Researcher: The target is the TubC N-terminal docking domain-containing protein from Rubrobacteraceae.

Target sequence: MNAKLLLDDLRGRGVKIETDGERLLVDAPAGVITEDLRDALIKNKTGLLKLLERERRRLEEASMRGLIIRWSEYPTWIKLHDPLTGEWHEVRASECLPGIIRTANRYYRRKDDTA

Starting binder sequence: DIEKFAKRREIAKRLFREFIEFLRKNVKNAPKRQEYLIDIYLALSSLPMSEEKLREAVAKAKARVKADQ

Computed backbone of the complex, before any changes:
Amino acid sequence: MNAKLLLDDLRGRGVKIETDGERLLVDAPAGVITEDLRDALIKNKTGLLKLLERERRRLEEASMRGLIIRWSEYPTWIKLHDPLTGEWHEVRASECLPGIIRTANRYYRRKDDTA
Amino acid sequence: DIEKFAKRREIAKRLFREFIEFLRKNVKNAPKRQEYLIDIYLALSSLPMSEEKLREAVAKAKARVKADQ
């Protein structure tokens, strides 16, 4: 099983996976991480780190190019403003990549008045 | 030419909307859809990009999605 397929599978199960640059930071509902999944995480650690770091860099670049990510007025939703279309897209926070949540949280304290 | 910029922007908008719809139909994993969305956004936001390049970028992105399934 390659690292990308594993990452997609874990995220489909509600597992949140991030990196601090050296370690995998895993947040999963109780009972989701079986012995087999734990072994797969260990086996694929290096590949997962590479994927997560690339993901973080690509999200940062998208933000620099004008993709706006904010909390919606509805507490469990994130809104994304796409400058290419001028439209807002709403996604449930529970379904968002951790980097998207982190970006929205950063702007929360800045009193985003566009809502 | 102002008309060229406006036309290119409208084409990009249409292609982006079509790609979002394509993702919803072909990719069930929401985080994976967000990954593809970020990737196509970066591709379509590159400057300068002709209509031909915009269409090529979307076609390449769709082919990648299908290959990944």

All structures and outcomes here are computed predictions, not experimental measurements.

What does D to E at position 39 of the binder do?

Modeller: It is predicted to stabilize the complex. On the binder's second helix, D39 forms a salt bridge with target R58. E39 keeps that and also pairs with target R54, probably because its extra methylene lets the same negative charge reach further. This mutant becomes the template for what follows.

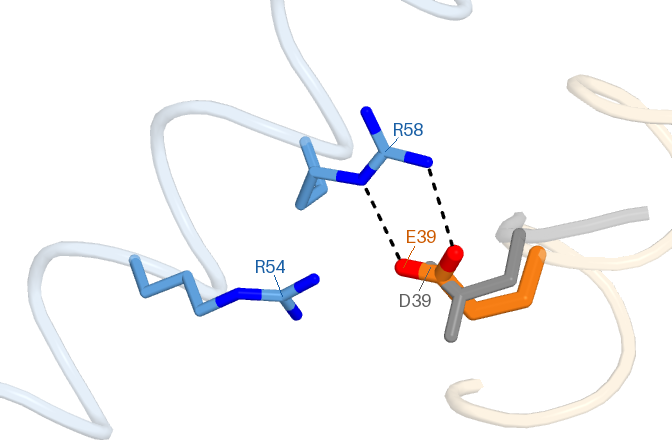
D to E at binder position 39 near R54 and R58, with the old side chain gray, the new one orange and target residues blue. Dashes in these pictures mark polar contacts in a single prediction; some don't hold up in repeat predictions, and the text doesn't count them.

Researcher: What about L to E at position 42, on the same helix?

Modeller: That is predicted to destabilize the complex severely. L42 rests against target R58, E61 and A62, whereas the mutant has no reliable placement, so its contacts are unknown. Charged residues such as arginine have nonpolar stems that leucine can cover, and a carboxylate probably suits that surface poorly, especially beside target E61. L42 stays.

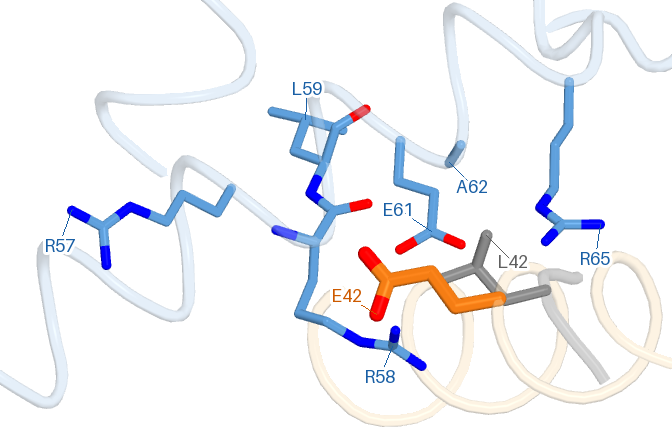
L to E at position 42, overlaid on the earlier design's pose, near target R58, E61 and A62.

Researcher: And I to Y at position 38?

Modeller: A large destabilization is predicted, again with no trustworthy binding arrangement. I38 fits against R58 and L59 on a target helix. Tyrosine's broad ring and polar tip may not fit where a compact, branched side chain does. The template keeps I38.

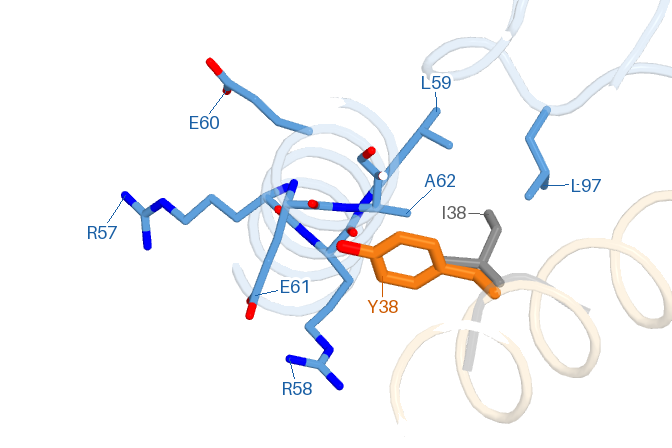
I to Y at position 38, overlaid on the earlier design's pose, near target R58, L59 and A62.

Researcher: How does L to F at position 37 fare?

Modeller: The prediction is a more stable complex. L37 makes no consistent contact with the target, but F37 reaches target L67 and H89, and binder I38 now touches target A62. The larger ring seems to fill space that leucine leaves open. F37 joins the template.

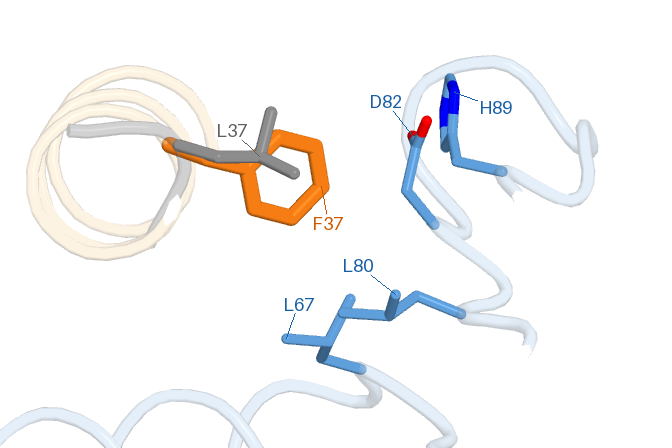
L to F at position 37, with target L67, L80, D82 and H89.

Researcher: What happens with R to K at position 17, in the first helix?

Modeller: Predicted stability is essentially unchanged. R17 forms a salt bridge with target E87, and K17 preserves it while also lying against that residue. Binder I38 loses touch with target A62. Either positive side chain appears adequate, and R17 is retained.

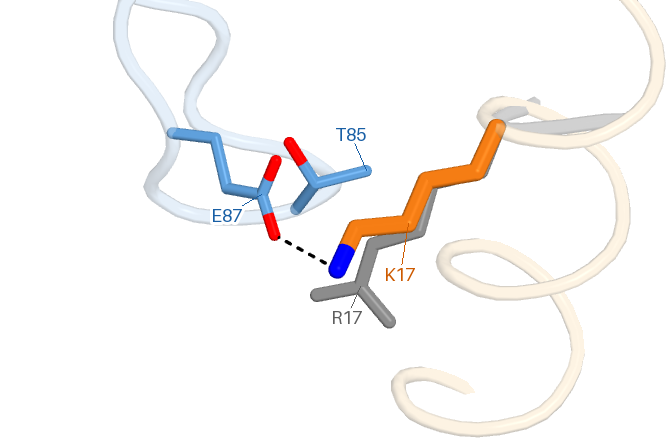
R to K at position 17, with target T85 and E87.

Researcher: And S to L at position 45, back on the second helix?

Modeller: This mutation is predicted to stabilize the complex. S45 touches target L84 and hydrogen bonds to target R65 through its backbone. L45 gives up those contacts and lies against R65 instead. Binder L44 picks up target L84, while binder I38 loses target A62. Added nonpolar contact plausibly outweighs the losses. L45 is carried forward.

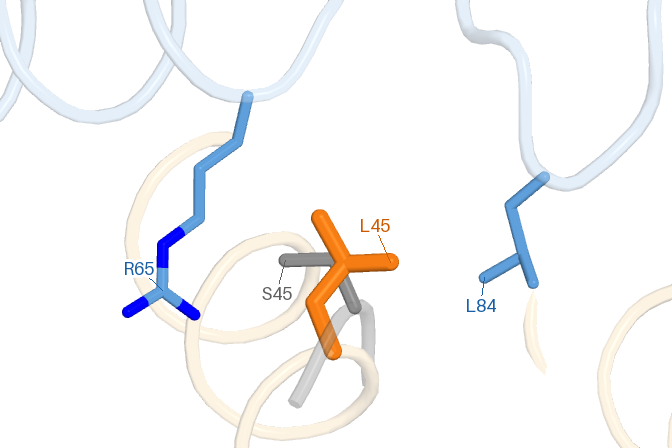
S to L at position 45, with target R65 and L84.

Researcher: What does F to Y at position 37 do?

Modeller: It destabilizes the predicted complex. F37 contacts target L67 and H89, but Y37 keeps only L67, and binder R17 no longer lies against target E87. The added hydroxyl may be hard to accommodate, shifting the ring away from the histidine. F37 remains.

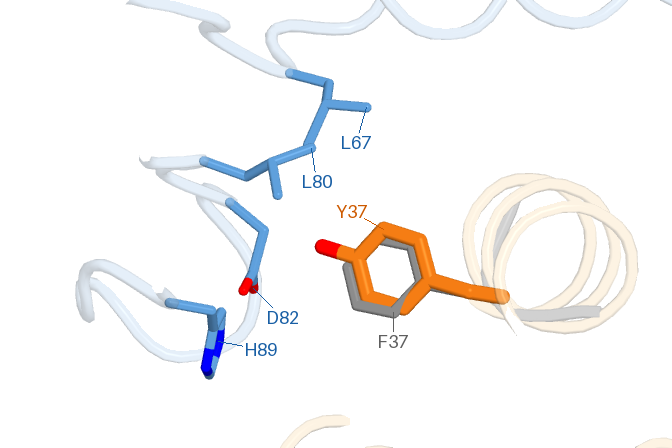
F to Y at position 37, with target L67, L80, D82 and H89.

Researcher: And F to T at that position?

Modeller: The complex is predicted to be far less stable. T37 holds neither target L67 nor H89. Binder K13 gains contact with target L84, while binder R17 again stops resting on target E87. Threonine is probably too short, and it is less suited to helices. Phenylalanine stays, the most favored of the residues compared here.

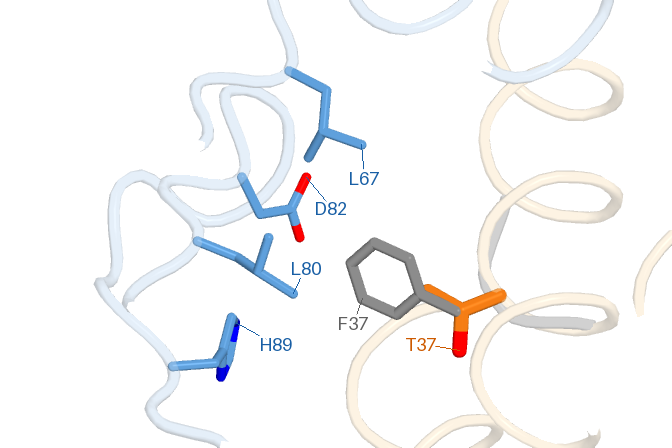
F to T at position 37, with target L67, L80, D82 and H89.

Researcher: What about combining P to R at position 31, Y to L at position 41, S to D at position 46 and A to V at position 57?

Modeller: Together they are predicted to stabilize the complex. R31 keeps proline's contacts with target R11 and L97, adds E95, and hydrogen bonds to the backbone of target S94. L41 retains target L67 and P83, but loses tyrosine's contacts with A62 and D82 and its hydrogen bonds to the backbone of R65 and L67. D46 forms a salt bridge with target R65, where serine had no lasting contact. Position 57, in the third helix, stays clear of the target.

Elsewhere, binder K13 gains target L84, binder R17 gains target T85, and the backbone of binder L45 bonds to target R65. Binder N29 loses its hydrogen bond to target D8, and binder F37 loses target L67. No mutation can be credited alone, and all four enter the template.

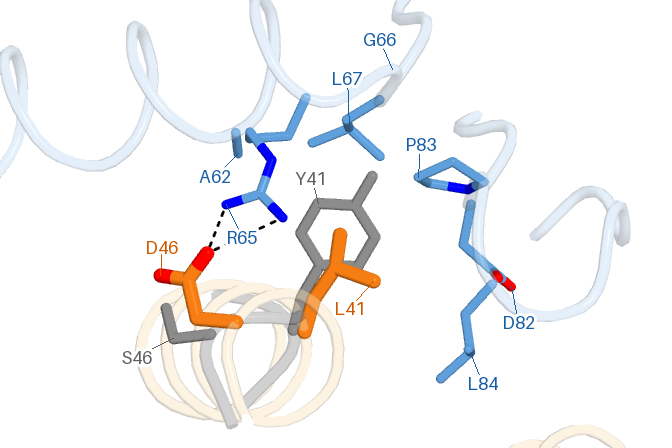
Y to L at position 41 and S to D at position 46, with target A62, R65, L67 and P83.

Researcher: How about P to L at position 48, in the loop after the second helix?

Modeller: Destabilization is predicted. P48 has no regular target contact, and L48 only grazes target L84. Binder A12 gains L84 as binder F16 loses target T85. These shifts hardly explain the result, though proline's rigidity may help shape the loop. P48 is kept.

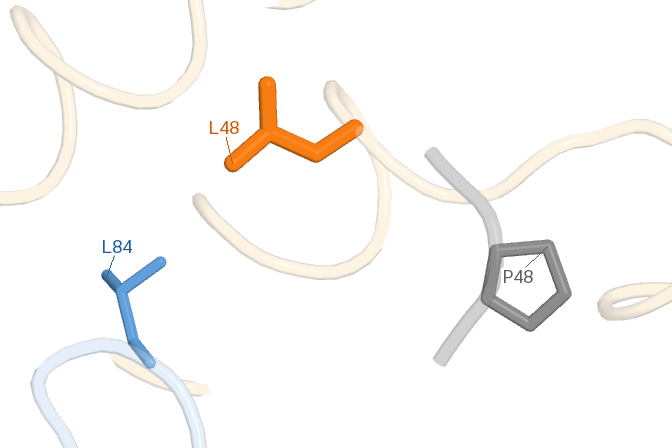
P to L at position 48 near target L84, with the old binder overlaid on the new pose.

Researcher: And R to Q at position 31?

Modeller: The complex is predicted to be about as stable as before. Q31 gives up arginine's contacts with target S94 and E95, but still touches target R11 and L97, hydrogen bonds to R11, and reaches target K16. A positive charge seems dispensable here. The template retains R31.

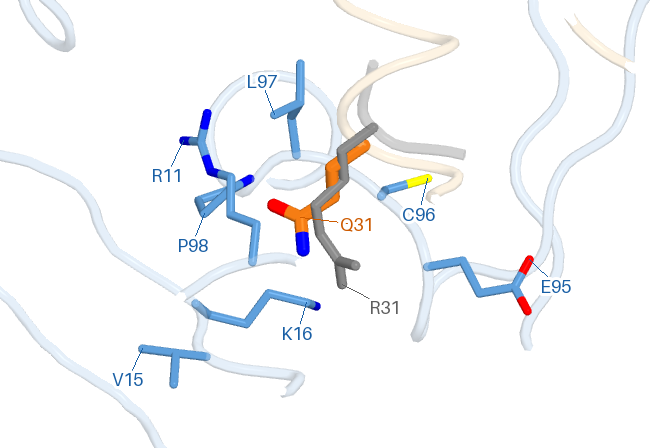
R to Q at position 31, with target R11, K16, E95 and L97.

Researcher: What comes of A to N at position 30, R to I at position 31, Q to W at position 34 and E to W at position 39 together?

Modeller: They are predicted to destabilize the complex greatly. N30 adds a hydrogen bond to target E95, which alanine only touches. I31 keeps target R11 and L97 but drops S94 and E95. W34 extends glutamine's contacts to target L80 and V91, yet of the hydrogen bonds to the backbone of target E95 and L97, it loses the latter. W39 forfeits the salt bridges to target R54 and R58. That loss is a plausible contributor, but the effects cannot be separated. None is adopted.

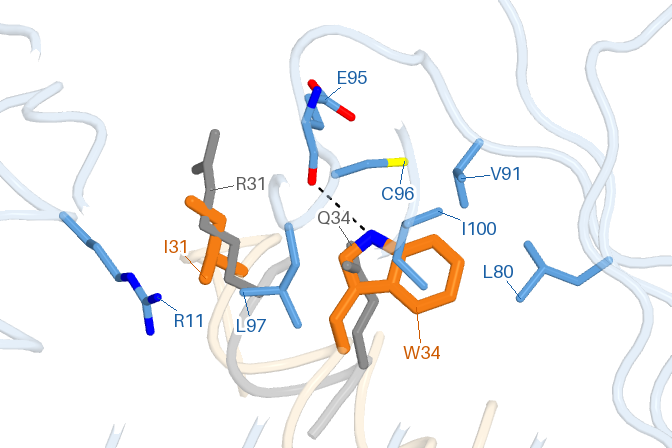
Q to W at position 34 and R to I at position 31, with target R11, L80, V91, E95 and L97.

Researcher: What about K to L at position 66?

Modeller: Its predicted effect on stability is neutral. This position is in the third helix, and neither residue engages the target, which probably explains the indifference. K66 stays.

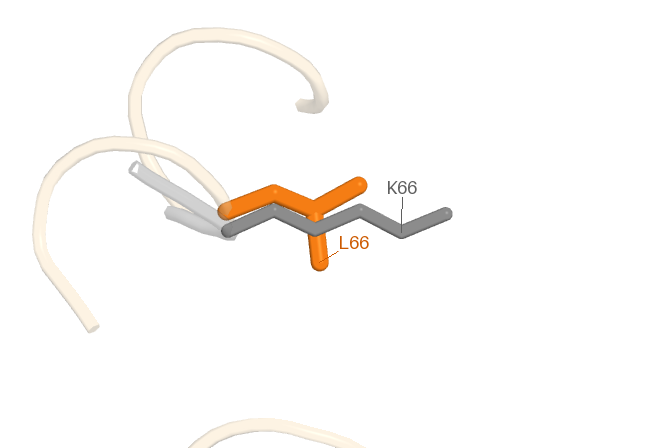
K to L at position 66, with no target residue near enough to draw.

Researcher: And L to E at position 45?

Modeller: That is predicted to destabilize the complex. E45 keeps the backbone hydrogen bond to target R65, but trades leucine's packing there for contact with target L84 and forms no salt bridge. Binder F37 and L41 gain target L67 and L84, respectively, while binder K13 and R17 lose packing against target L84 and E87. Nonpolar cover of the arginine seems more useful here than an opposite charge. L45 remains.

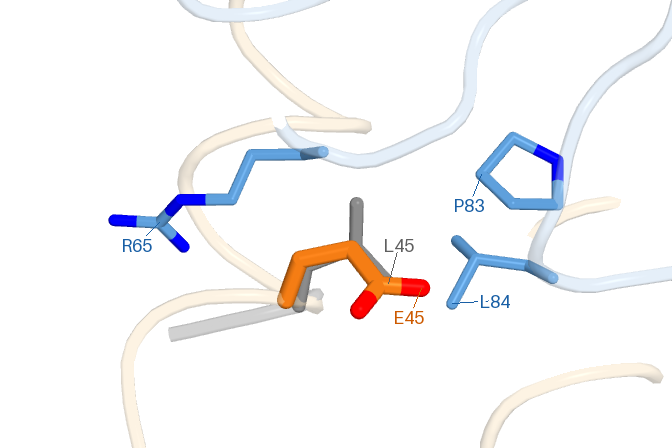
L to E at position 45, with target R65, P83 and L84.

Researcher: How does E to D at position 35 fare?

Modeller: A less stable complex is predicted. E35 pairs with target K4 and touches target L97, although it sits near the target's acidic D8 and E55. D35 loses K4 and L97 and pairs with target R58 instead, still close to E55. Glutamate's reach probably matters, as at position 39, and the template keeps it.

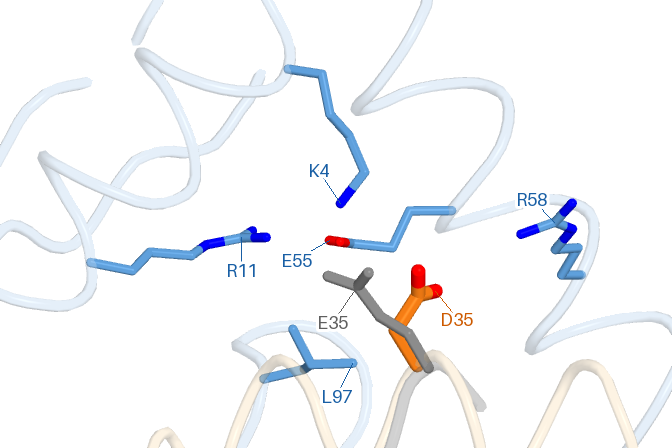
E to D at position 35, with target K4, E55, R58 and L97.

Researcher: What about I to P at position 2, K to E at position 25, R to Y at position 31 and K to R at position 32 together?

Modeller: The set leaves predicted stability about level. Positions 2 and 25, in the first helix, make no sustained target contact before or after. Y31 preserves arginine's contacts and adds target C96. R32 keeps lysine's salt bridge to target D8 and also touches target K4, bringing positive charges together. Binder E35 is no longer near D8. The main contacts survive, and the template is unchanged.

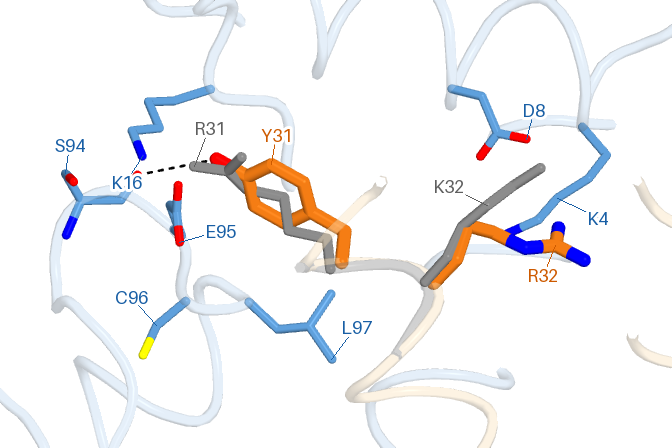
R to Y at position 31 and K to R at position 32, with target K4, D8, S94, C96 and L97.

Researcher: And the combination of L to I at position 23, R to Y at position 31, E to D at position 39 and L to K at position 45?

Modeller: This mutant is predicted to destabilize the complex sharply. Position 23 stays off the interface. Y31 adds target C96 but here lacks the hydrogen bond to target S94. D39 keeps target R58 and loses R54. K45 touches target R65 and P83 without the backbone hydrogen bond, placing a positive side chain beside an arginine. Binder F37 regains target L67, and binder K32 stops resting against target D8. The earlier single mutants cast suspicion on positions 39 and 45, but do not apportion the loss. Nothing carries forward.

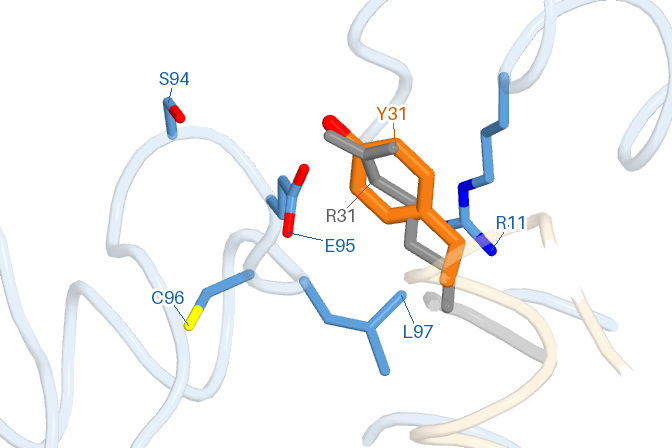
R to Y at position 31, with target R11, S94, E95, C96 and L97.

Researcher: What does K to R at position 32 do alone?

Modeller: No appreciable change in stability is predicted. R32 maintains the salt bridge with target D8 and comes up against the similarly charged target K4, while binder E35 is again no longer close to D8. These effects may offset each other. K32 stays.

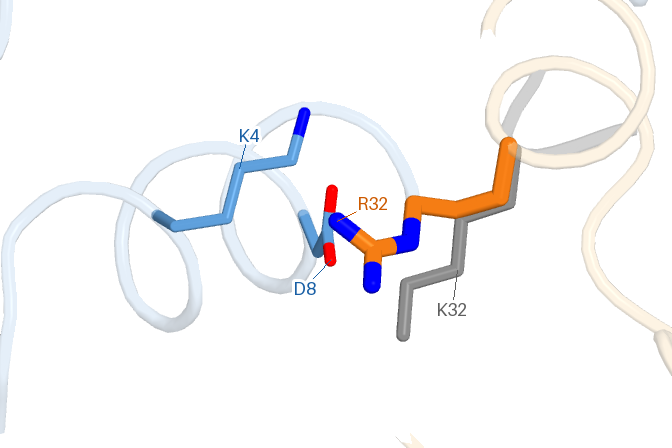
K to R at position 32, with target K4 and D8.

Researcher: Which design is best overall, and what does this target want from a binder?

Modeller: The best carries R31, F37, E39, L41, L45, D46 and V57. It is predicted to form a far more stable complex than the starting design, with a confidently modelled interface.

Final binder sequence: DIEKFAKRREIAKRLFREFIEFLRKNVKNARKRQEYFIEILLALLDLPMSEEKLREVVAKAKARVKADQ

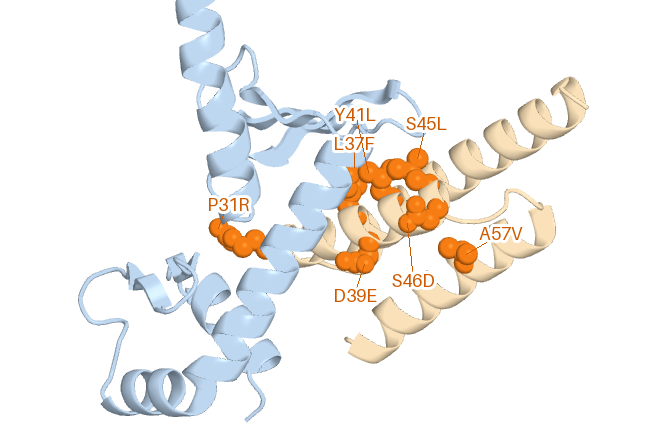
The final complex, with the target pale blue, the binder pale orange and side chains that differ from the start as orange spheres.

The binder's second helix carries most of the interface, and the predictions favor well-fitted nonpolar side chains along it: I38 against target R58 and L59, L42 against target R58, E61 and A62, F37 against target H89, and L45 against target R65. Binder L41 and L44 cover the target's L67, P83 and L84.

Around these, they favor long acidic side chains at binder positions 35 and 39, reaching target K4, R54 and R58. Binder D46 pairs with target R65, and binder Q34 bonds to the backbone of target E95 and L97, though neither is tested alone. Lysine and arginine both serve at binder positions 17 and 32, opposite target E87 and D8, and position 31 tolerates some variety. Binder K13 and F16 add contact with the target's loop around L84 and T85.

The predictions argue against glutamate at binder positions 42 and 45, tyrosine at 38, tyrosine or threonine at 37, shortening the acids at 35 and 39, and replacing the loop proline at 48 with leucine.